User: The target is a CRISPR-associated protein from Saprospirales.

Target sequence: MLLNLTNHPSPRWSDKQLAAANDQFGGVQDLPFPNIPSGATTEEVDALAEEYLQKVTEAAPAAVLLQGEFTFVYALTARLQAQGVAVVVGTSERNVEERDGKKIVQFDFVQFRAYPSTSKQKAST

Starting nanobody, numbered sequentially along the chain: QLQLVESGGGLVQAGGSMRLSCAASRNSDVYLMGWHRQAPGKQRELVAKILRDGINYADSVKGRFTISRDNTKNTVYLQMNSLKVEDTAVYYCAAWLPFSIRAYWGQGTQVTVSS

Here is the predicted structure of the unmutated complex.
Amino acid sequence: MLLNLTNHPSPRWSDKQLAAANDQFGGVQDLPFPNIPSGATTEEVDALAEEYLQKVTEAAPAAVLLQGEFTFVYALTARLQAQGVAVVVGTSERNVEERDGKKIVQFDFVQFRAYPSTSKQKAST
Amino acid sequence: QLQLVESGGGLVQAGGSMRLSCAASRNSDVYLMGWHRQAPGKQRELVAKILRDGINYADSVKGRFTISRDNTKNTVYLQMNSLKVEDTAVYYCAAWLPFSIRAYWGQGTQVTVSS
Repeated sequence: MLLNLTNHPSPRWSDKQLAAANDQFGGVQDLPFPNIPSGATTEEVDALAEEYLQKVTEAAPAAVLLQGEFTFVYALTARLQAQGVAVVVGTSERNVEERDGKKIVQFDFVQFRAYPSTSKQKAST
Repeated sequence: QLQLVESGGGLVQAGGSMRLSCAASRNSDVYLMGWHRQAPGKQRELVAKILRDGINYADSVKGRFTISRDNTKNTVYLQMNSLKVEDTAVYYCAAWLPFSIRAYWGQGTQVTVSS
């Protein structure tokens, strides 16, 4: 399954995004994105990333969808990739339509895209 | 390209046992292997998965099904005991390589549990 570690719970996803998660990862499970206090230190963010690494490891996902506060995302991604876990984002197209004289902005899911991995370069021949 | 070959499916009476096998076509360093199933008119669901550091089961099969791996053969087994009619489905083997965002799926094997 894909572990959804974002502020966008899977019941709110489009059918296209749910189908992609099912096809690529065999399903989806939600893990709410933690609150990252603006006053938190680098060390506190690292400790939270270590805590969440344990939560992710317990869930044993095929991949993690990880979007949110940049410093936490970076710290957790580095840890997951060190274990060979794929970390992805959902990509979207911004579409603008006019209805009744108003601009309506819609974001349509396109794909899951992996974060590039520097650790993967050690595993290549 | 990784290919997965399932075997061991068929017809079994309720309360019976069955063992599924899934062999990878080549020696690959697999991150995660597992079994999913799809009953008619339902979505594909996780049954069991195995990683280097753990094993997980769906709640509906805990205590009845056992997943195991032969590390020397790139083969994963699903031992299914105390089978119920609701276990009737096509069972798919799945594998993920490290860093992969694409699953490799087997063709599926039918398991039919009769009352």

Reply: Every structure and every effect on binding discussed here comes from computation, not from measurement.

User: The first mutant is F99G, in the nanobody's CDR3. What does it do?

Reply: Phe99 rests against the target's Gln81, Gly84, Ser117 and Lys120, and its backbone hydrogen-bonds to that of Gly84. The swap is predicted to be harmful, so the starting design remains the baseline. The mutant cannot be placed reliably on the target. Glycine removes the whole side chain and makes the loop more flexible, and either effect could explain the loss.

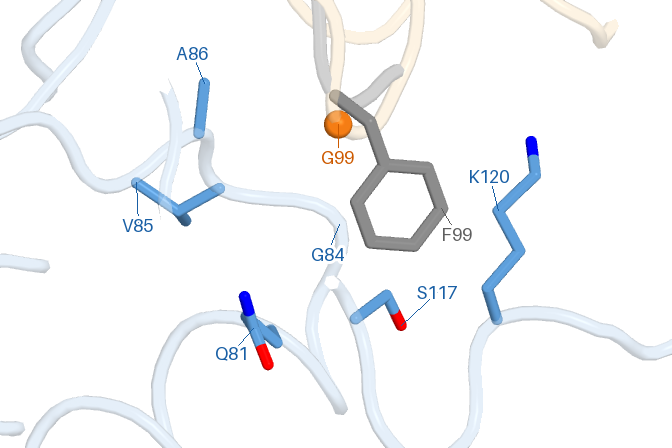
F99G near target Gln81, Gly84, Ser117 and Lys120, with the old side chain in gray, the new residue in orange and the target's residues in blue. Only one of the repeated predictions is pictured each time, with dashes for its possible hydrogen bonds; some don't hold up in repeat predictions, and the text doesn't count them.

User: What about N56H, in CDR2?

Reply: Asn56 only grazes the target's Glu58 and Ala60. Histidine here is predicted to stabilize the complex, and N56H joins the baseline. His56 packs against Ala60, while elsewhere the binder's Phe99 loses its contact with target Lys120. The flat ring probably covers alanine's small methyl group better than the shorter amide does.

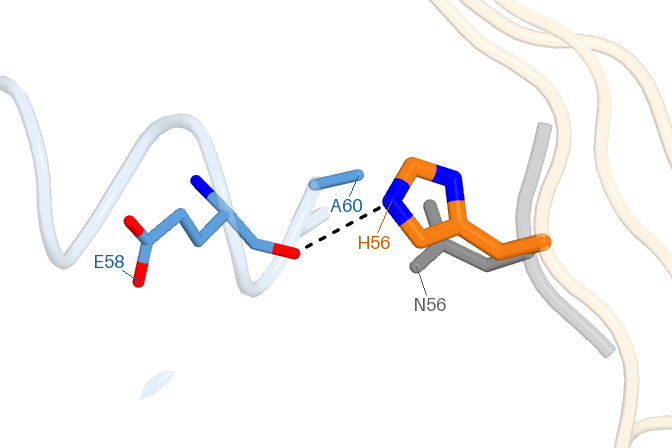
N56H beside target Glu58 and Ala60.

User: How does D53Y fare in the same loop?

Reply: Asp53 has no lasting contact with the target. The swap is predicted to be very harmful and is dropped. No dependable binding arrangement emerges, so contacts do not explain the result. Aspartate often supports tight turns, and a bulky tyrosine may disturb the shape of CDR2.

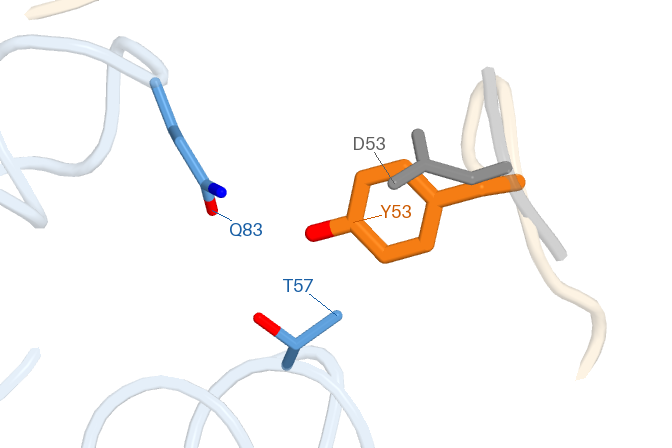
D53Y with target Thr57 and Gln83.

User: What happens with two CDR3 swaps together, W96V/F99L?

Reply: Trp96 hydrogen-bonds to the backbone of target Gln24 and lies against Phe25 and Ala62. Phe99 touches target Gln81, Gly84 and Ser117. The pair is predicted to be harmless but brings no real gain, so the baseline stands. Val96 retains only Ala62, while Leu99 gives up Ser117 but keeps Gln81 and Gly84, including the backbone hydrogen bond. The swaps could each be neutral or could offset each other.

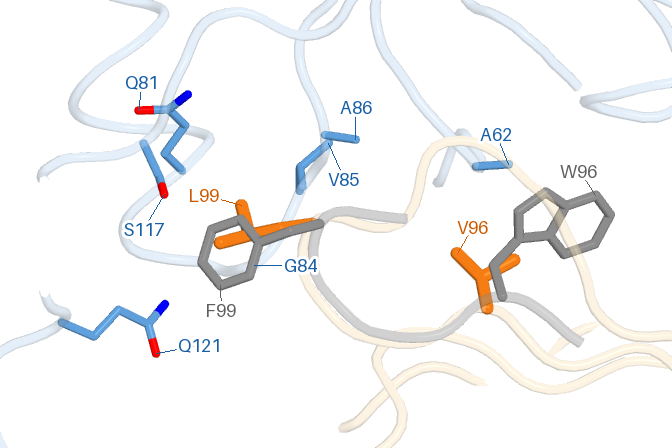
W96V/F99L among target residues including Ala62, Gln81, Gly84 and Ser117.

User: And P98S?

Reply: Pro98, in CDR3, makes only glancing contact with the target's Gly84 and Ala123. Serine is predicted to destabilize the complex, so proline stays. The mutant's position on the target is uncertain. Proline restricts the backbone, and its likely job here is to hold the neighboring binder residues in a shape that fits the target.

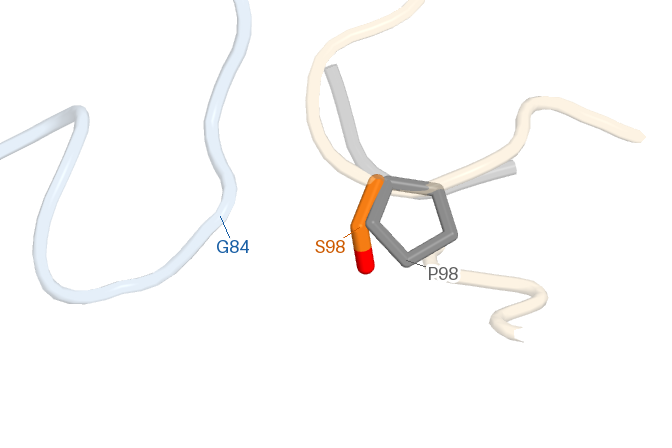
P98S next to target Gly84.

User: What does S28F do in CDR1?

Reply: Ser28 does not touch the target consistently. This mutant is predicted to be strongly destabilizing and is set aside. It yields no trustworthy model of the complex, leaving the cause unclear. A large hydrophobic ring in place of a small polar group may change how CDR1 folds.

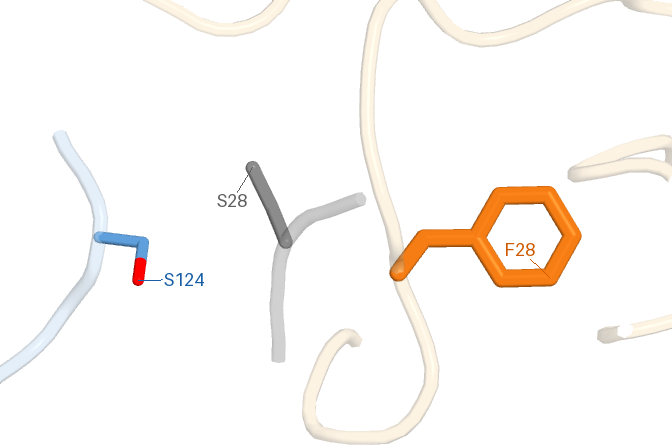
S28F laid onto the baseline's pose, with target Ser124.

User: How about L32S, also in CDR1?

Reply: Leu32 just brushes the target's Ala60, Pro61 and Ala62. Serine is predicted to be very harmful, and leucine is retained. The mutant settles into no clear placement. With so little direct contact to lose, the likelier explanation is that leucine supports the nanobody's own loops through hydrophobic packing that serine cannot supply.

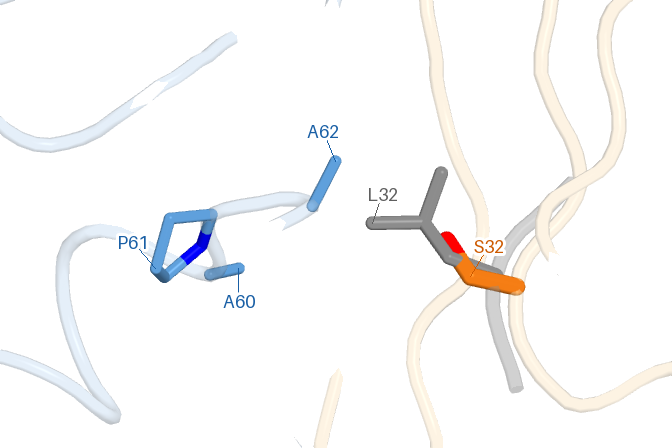
L32S overlaid on the baseline's pose, beside target Ala60, Pro61 and Ala62.

User: What does F99L do by itself?

Reply: In the baseline, Phe99 meets target Gln81, Gly84 and Ser117, with a backbone hydrogen bond to Gly84. The swap is predicted to be helpful and is carried forward with N56H. Leu99 preserves all of these except the Ser117 contact, so no added contact explains the gain. Leucine may fit this patch more comfortably than a rigid ring while still providing packing that glycine lacks. The result also suggests that W96V cancels this benefit in the double mutant.

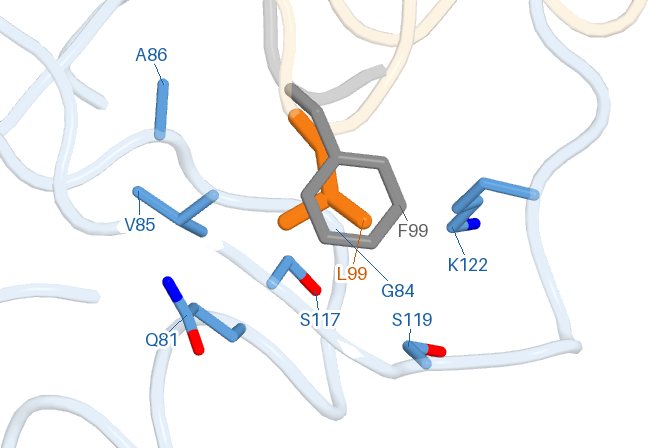
F99L among target residues including Gln81, Gly84, Val85 and Ser117.

User: What comes of Y31N/W96L?

Reply: Tyr31, in CDR1, hydrogen-bonds to the backbone of target Pro61 and leans on Ala62 and Val85. Trp96 bonds to the backbone of target Gln24 and covers Phe25 and Ala62. Together the swaps are predicted to destabilize the complex severely, and neither is kept. The new contacts cannot be assigned with confidence. Removing two aromatic rings around target Ala62 probably costs both packing and hydrogen bonds, though this mutant alone cannot divide the blame.

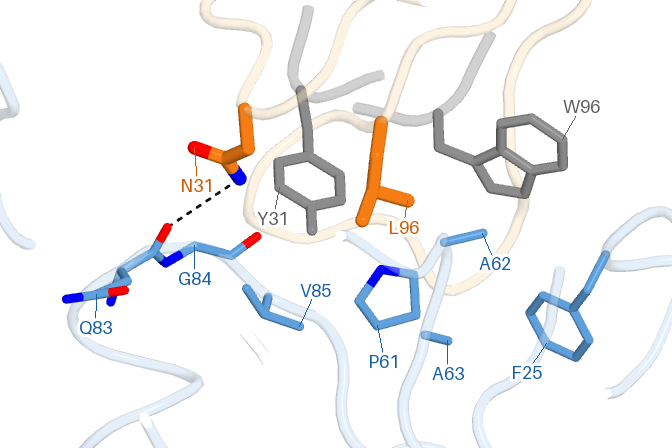
Y31N/W96L with target residues including Phe25, Pro61, Ala62 and Val85.

User: And W96L alone?

Reply: Trp96 bridges two stretches of the target, with Gln24 and Phe25 in one and Ala62 in the other. Leucine is predicted to be harmful, so the baseline keeps tryptophan. Leu96 reaches only Ala62. The binder also loses Tyr31's packing on target Ala62, His36's on Gly26, and a hydrogen bond that His56 makes in this baseline to the backbone of Glu58. Like valine, leucine lacks the indole's breadth and hydrogen-bond donor, which probably help seat the nanobody. The larger loss with Y31N/W96L suggests that Y31N does damage of its own.

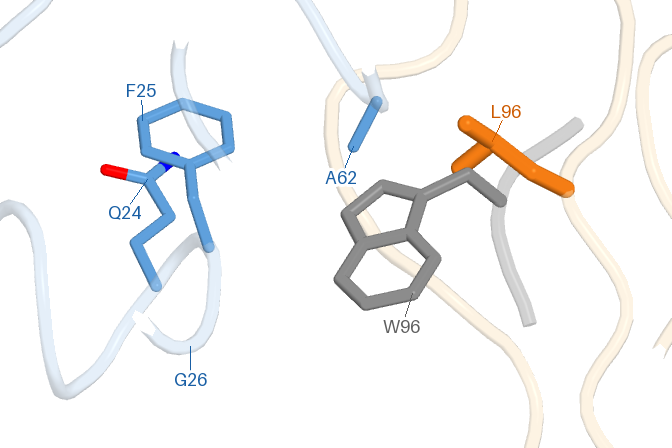
W96L beside target Gln24, Phe25, Gly26 and Ala62.

User: What is the effect of V30I/L99G?

Reply: Val30, in CDR1, has no regular partner on the target, while Leu99 sits against target Gln81 and Gly84. The combination is predicted to be very harmful and is discarded. Ile30 likewise finds no partner, and Gly99 keeps the backbone hydrogen bond to Gly84 but loses the packing. Given the F99G result, glycine is the likelier culprit, although the two swaps are not separated here.

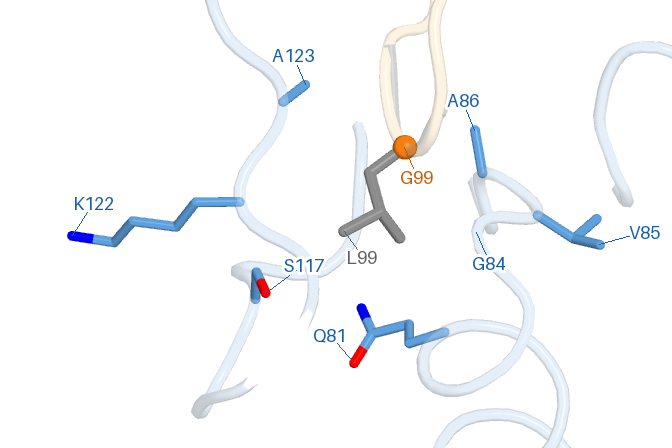
The L99G swap of V30I/L99G, with target residues including Gln81, Gly84 and Val85.

User: How does R102Q turn out, in CDR3?

Reply: Arg102 makes no persistent contact with the target. Glutamine is predicted to stabilize the complex, so R102Q enters the baseline. Gln102 makes no persistent contact either, and the contacts leave the gain unexplained. Removing a long, positively charged side chain might ease the loop's conformation or its electrostatics.

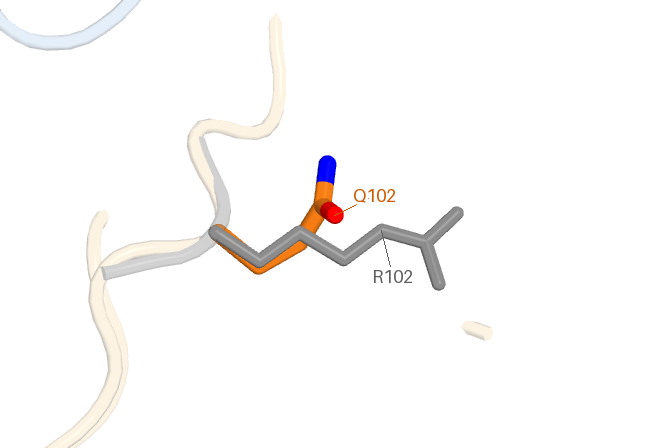
R102Q, with no target residue close enough to be drawn.

User: What about L51I, in CDR2?

Reply: Leu51 lies against the target's Ala60. The swap is predicted to be harmful, and leucine stays. Ile51 still touches Ala60, so no lost contact accounts for the difference. Isoleucine branches closer to the backbone, which may suit the local packing less well despite its equal size.

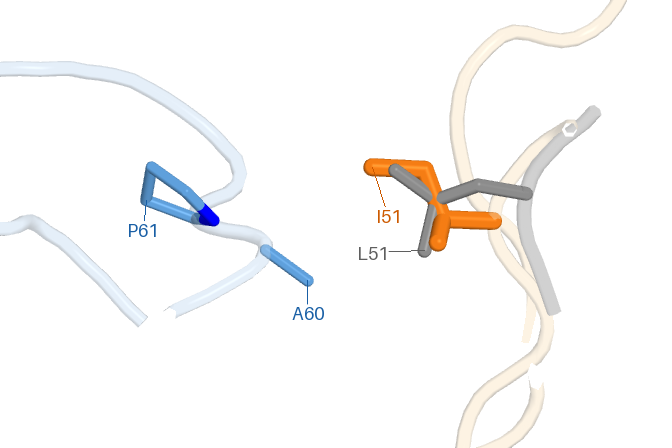
L51I next to target Ala60 and Pro61.

User: What happens with V30I/S100A?

Reply: Val30 does not steadily engage the target, and Ser100, in CDR3, only skims target Ala86. This pair is predicted to be helpful, and both swaps join the baseline. Ile30 remains unengaged, while Ala100 lightly touches target Phe25, Ala62 and Ala86. Further along CDR3, Ile101 gains packing on target Val88, Gln102 meets target Gln24, and Ala103 forms a backbone-to-backbone hydrogen bond with that same glutamine. Alanine may suit these nonpolar surroundings better than serine and let the loop settle closer, but neither swap can be credited alone.

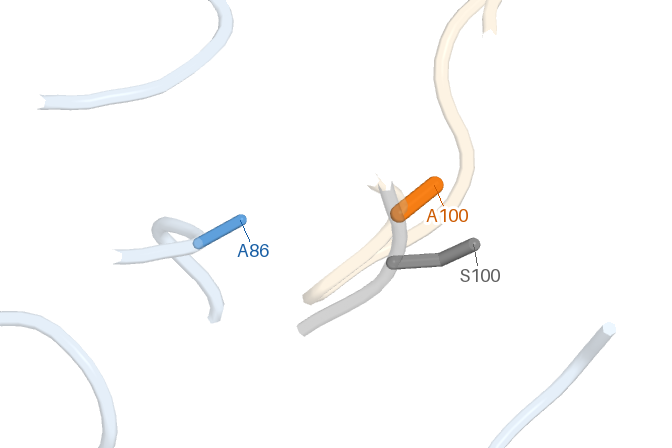
The S100A swap of V30I/S100A, beside target Ala86.

User: And A103H?

Reply: Ala103 pairs its backbone with that of target Gln24. Histidine is predicted to destabilize the complex greatly, so alanine is kept. The mutant's binding geometry is unresolved. Histidine could in principle make the same backbone bond, so the trouble is probably its bulk, which may crowd a stretch of CDR3 that runs close to the target.

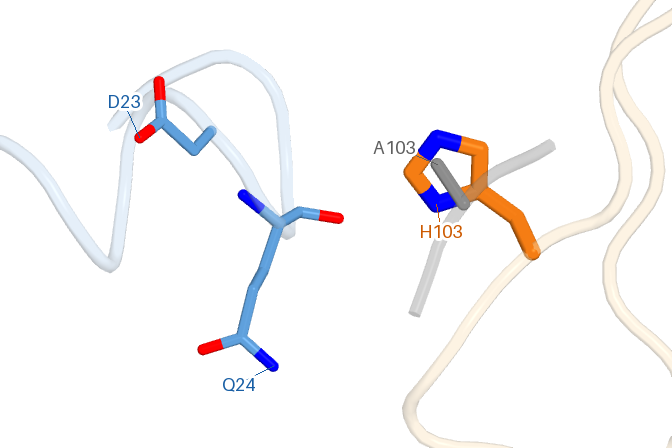
A103H near target Asp23 and Gln24.

User: What does Y31E do?

Reply: Tyr31 covers the target's Ala62 and Val85 and hydrogen-bonds to the backbone of Pro61. Glutamate is predicted to be highly harmful, leaving the baseline unchanged. There is no reliable picture of its contacts. It would put a charge against a nonpolar patch and could not donate a hydrogen bond to a backbone carbonyl. Since uncharged asparagine also appears costly here, the missing aromatic ring is probably part of the reason.

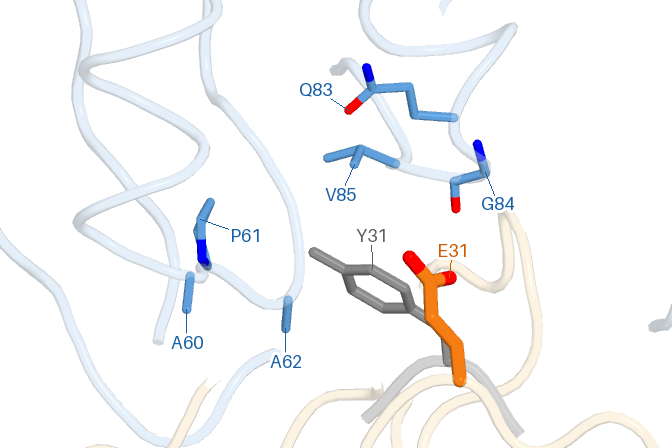
Y31E superimposed on the baseline's pose, with target residues including Pro61, Ala62 and Val85.

User: How does I101L fare, in CDR3?

Reply: Ile101 nestles against the target's Phe25 and Val88, and its backbone hydrogen-bonds to Gln24. The swap is predicted to destabilize the complex and is not adopted. Leu101 keeps the hydrogen bond but trades both packing partners for target Ala114. Its different branching seems to point the side chain away from the hydrophobic spot that isoleucine fills.

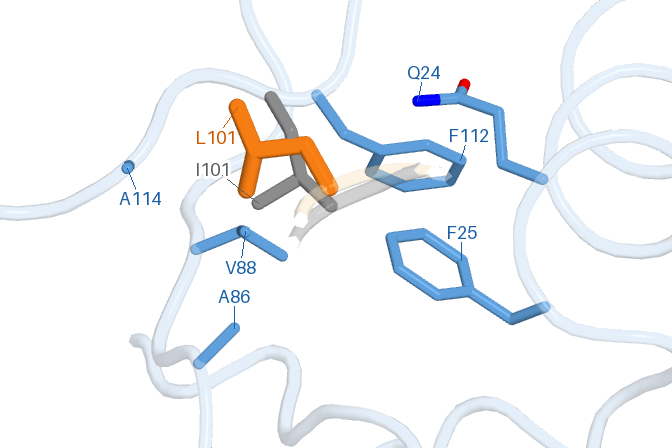
I101L among target residues including Gln24, Phe25, Val88 and Ala114.

User: Which design comes out best overall?

Reply: The best carries V30I/N56H/F99L/S100A/R102Q. It is predicted to form a far more stable complex than the starting nanobody, and its interface is modelled with confidence.

Its sequence: QLQLVESGGGLVQAGGSMRLSCAASRNSDIYLMGWHRQAPGKQRELVAKILRDGIHYADSVKGRFTISRDNTKNTVYLQMNSLKVEDTAVYYCAAWLPLAIQAYWGQGTQVTVSS

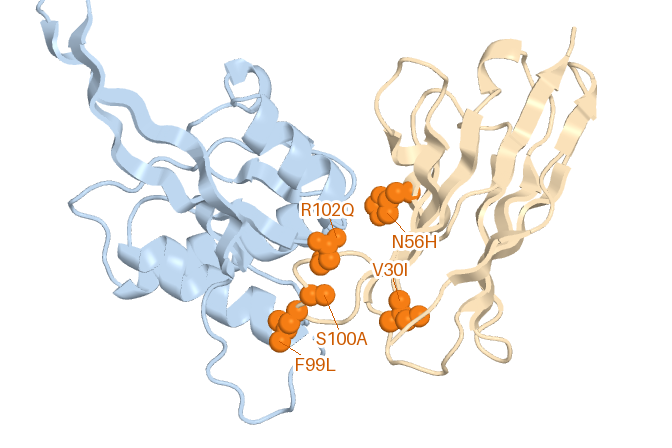
The whole final complex, with the target in pale blue, the binder in pale orange and the side chains that differ from the start as orange spheres.

User: So what does this target want from a binder?

Reply: The predictions favor a binder that hydrogen-bonds to the target's exposed backbone while covering the mostly small, nonpolar residues nearby. Two aromatic side chains with hydrogen-bond donors appear central: Tyr31 at target Pro61, Ala62 and Val85, and Trp96 at target Gln24, Phe25 and Ala62. Around target Ala60, leucine is favored at binder position 51 and histidine at 56. The binder's Lys49 bonds to the backbone of target Ala59 and Ala60, and framework His36 and Trp105 to that of target Gly26 and Asp23 respectively, though no mutant tests these three.

In CDR3, the predictions favor proline at 98, leucine at 99 against target Gln81 and Gly84, isoleucine at 101 against target Phe25 and Val88, neutral glutamine over arginine at 102, and a small alanine at 103. Ile30 and Ala100 are supported only as a pair.

They disfavor glycine at binder position 99, smaller nonaromatic residues at 31 and 96, a small polar residue at 32, and bulky rings at 28, 53 and 103. Shape seems to matter as much as hydrophobicity, since even exchanging leucine and isoleucine at 51 or 101 is predicted to weaken binding.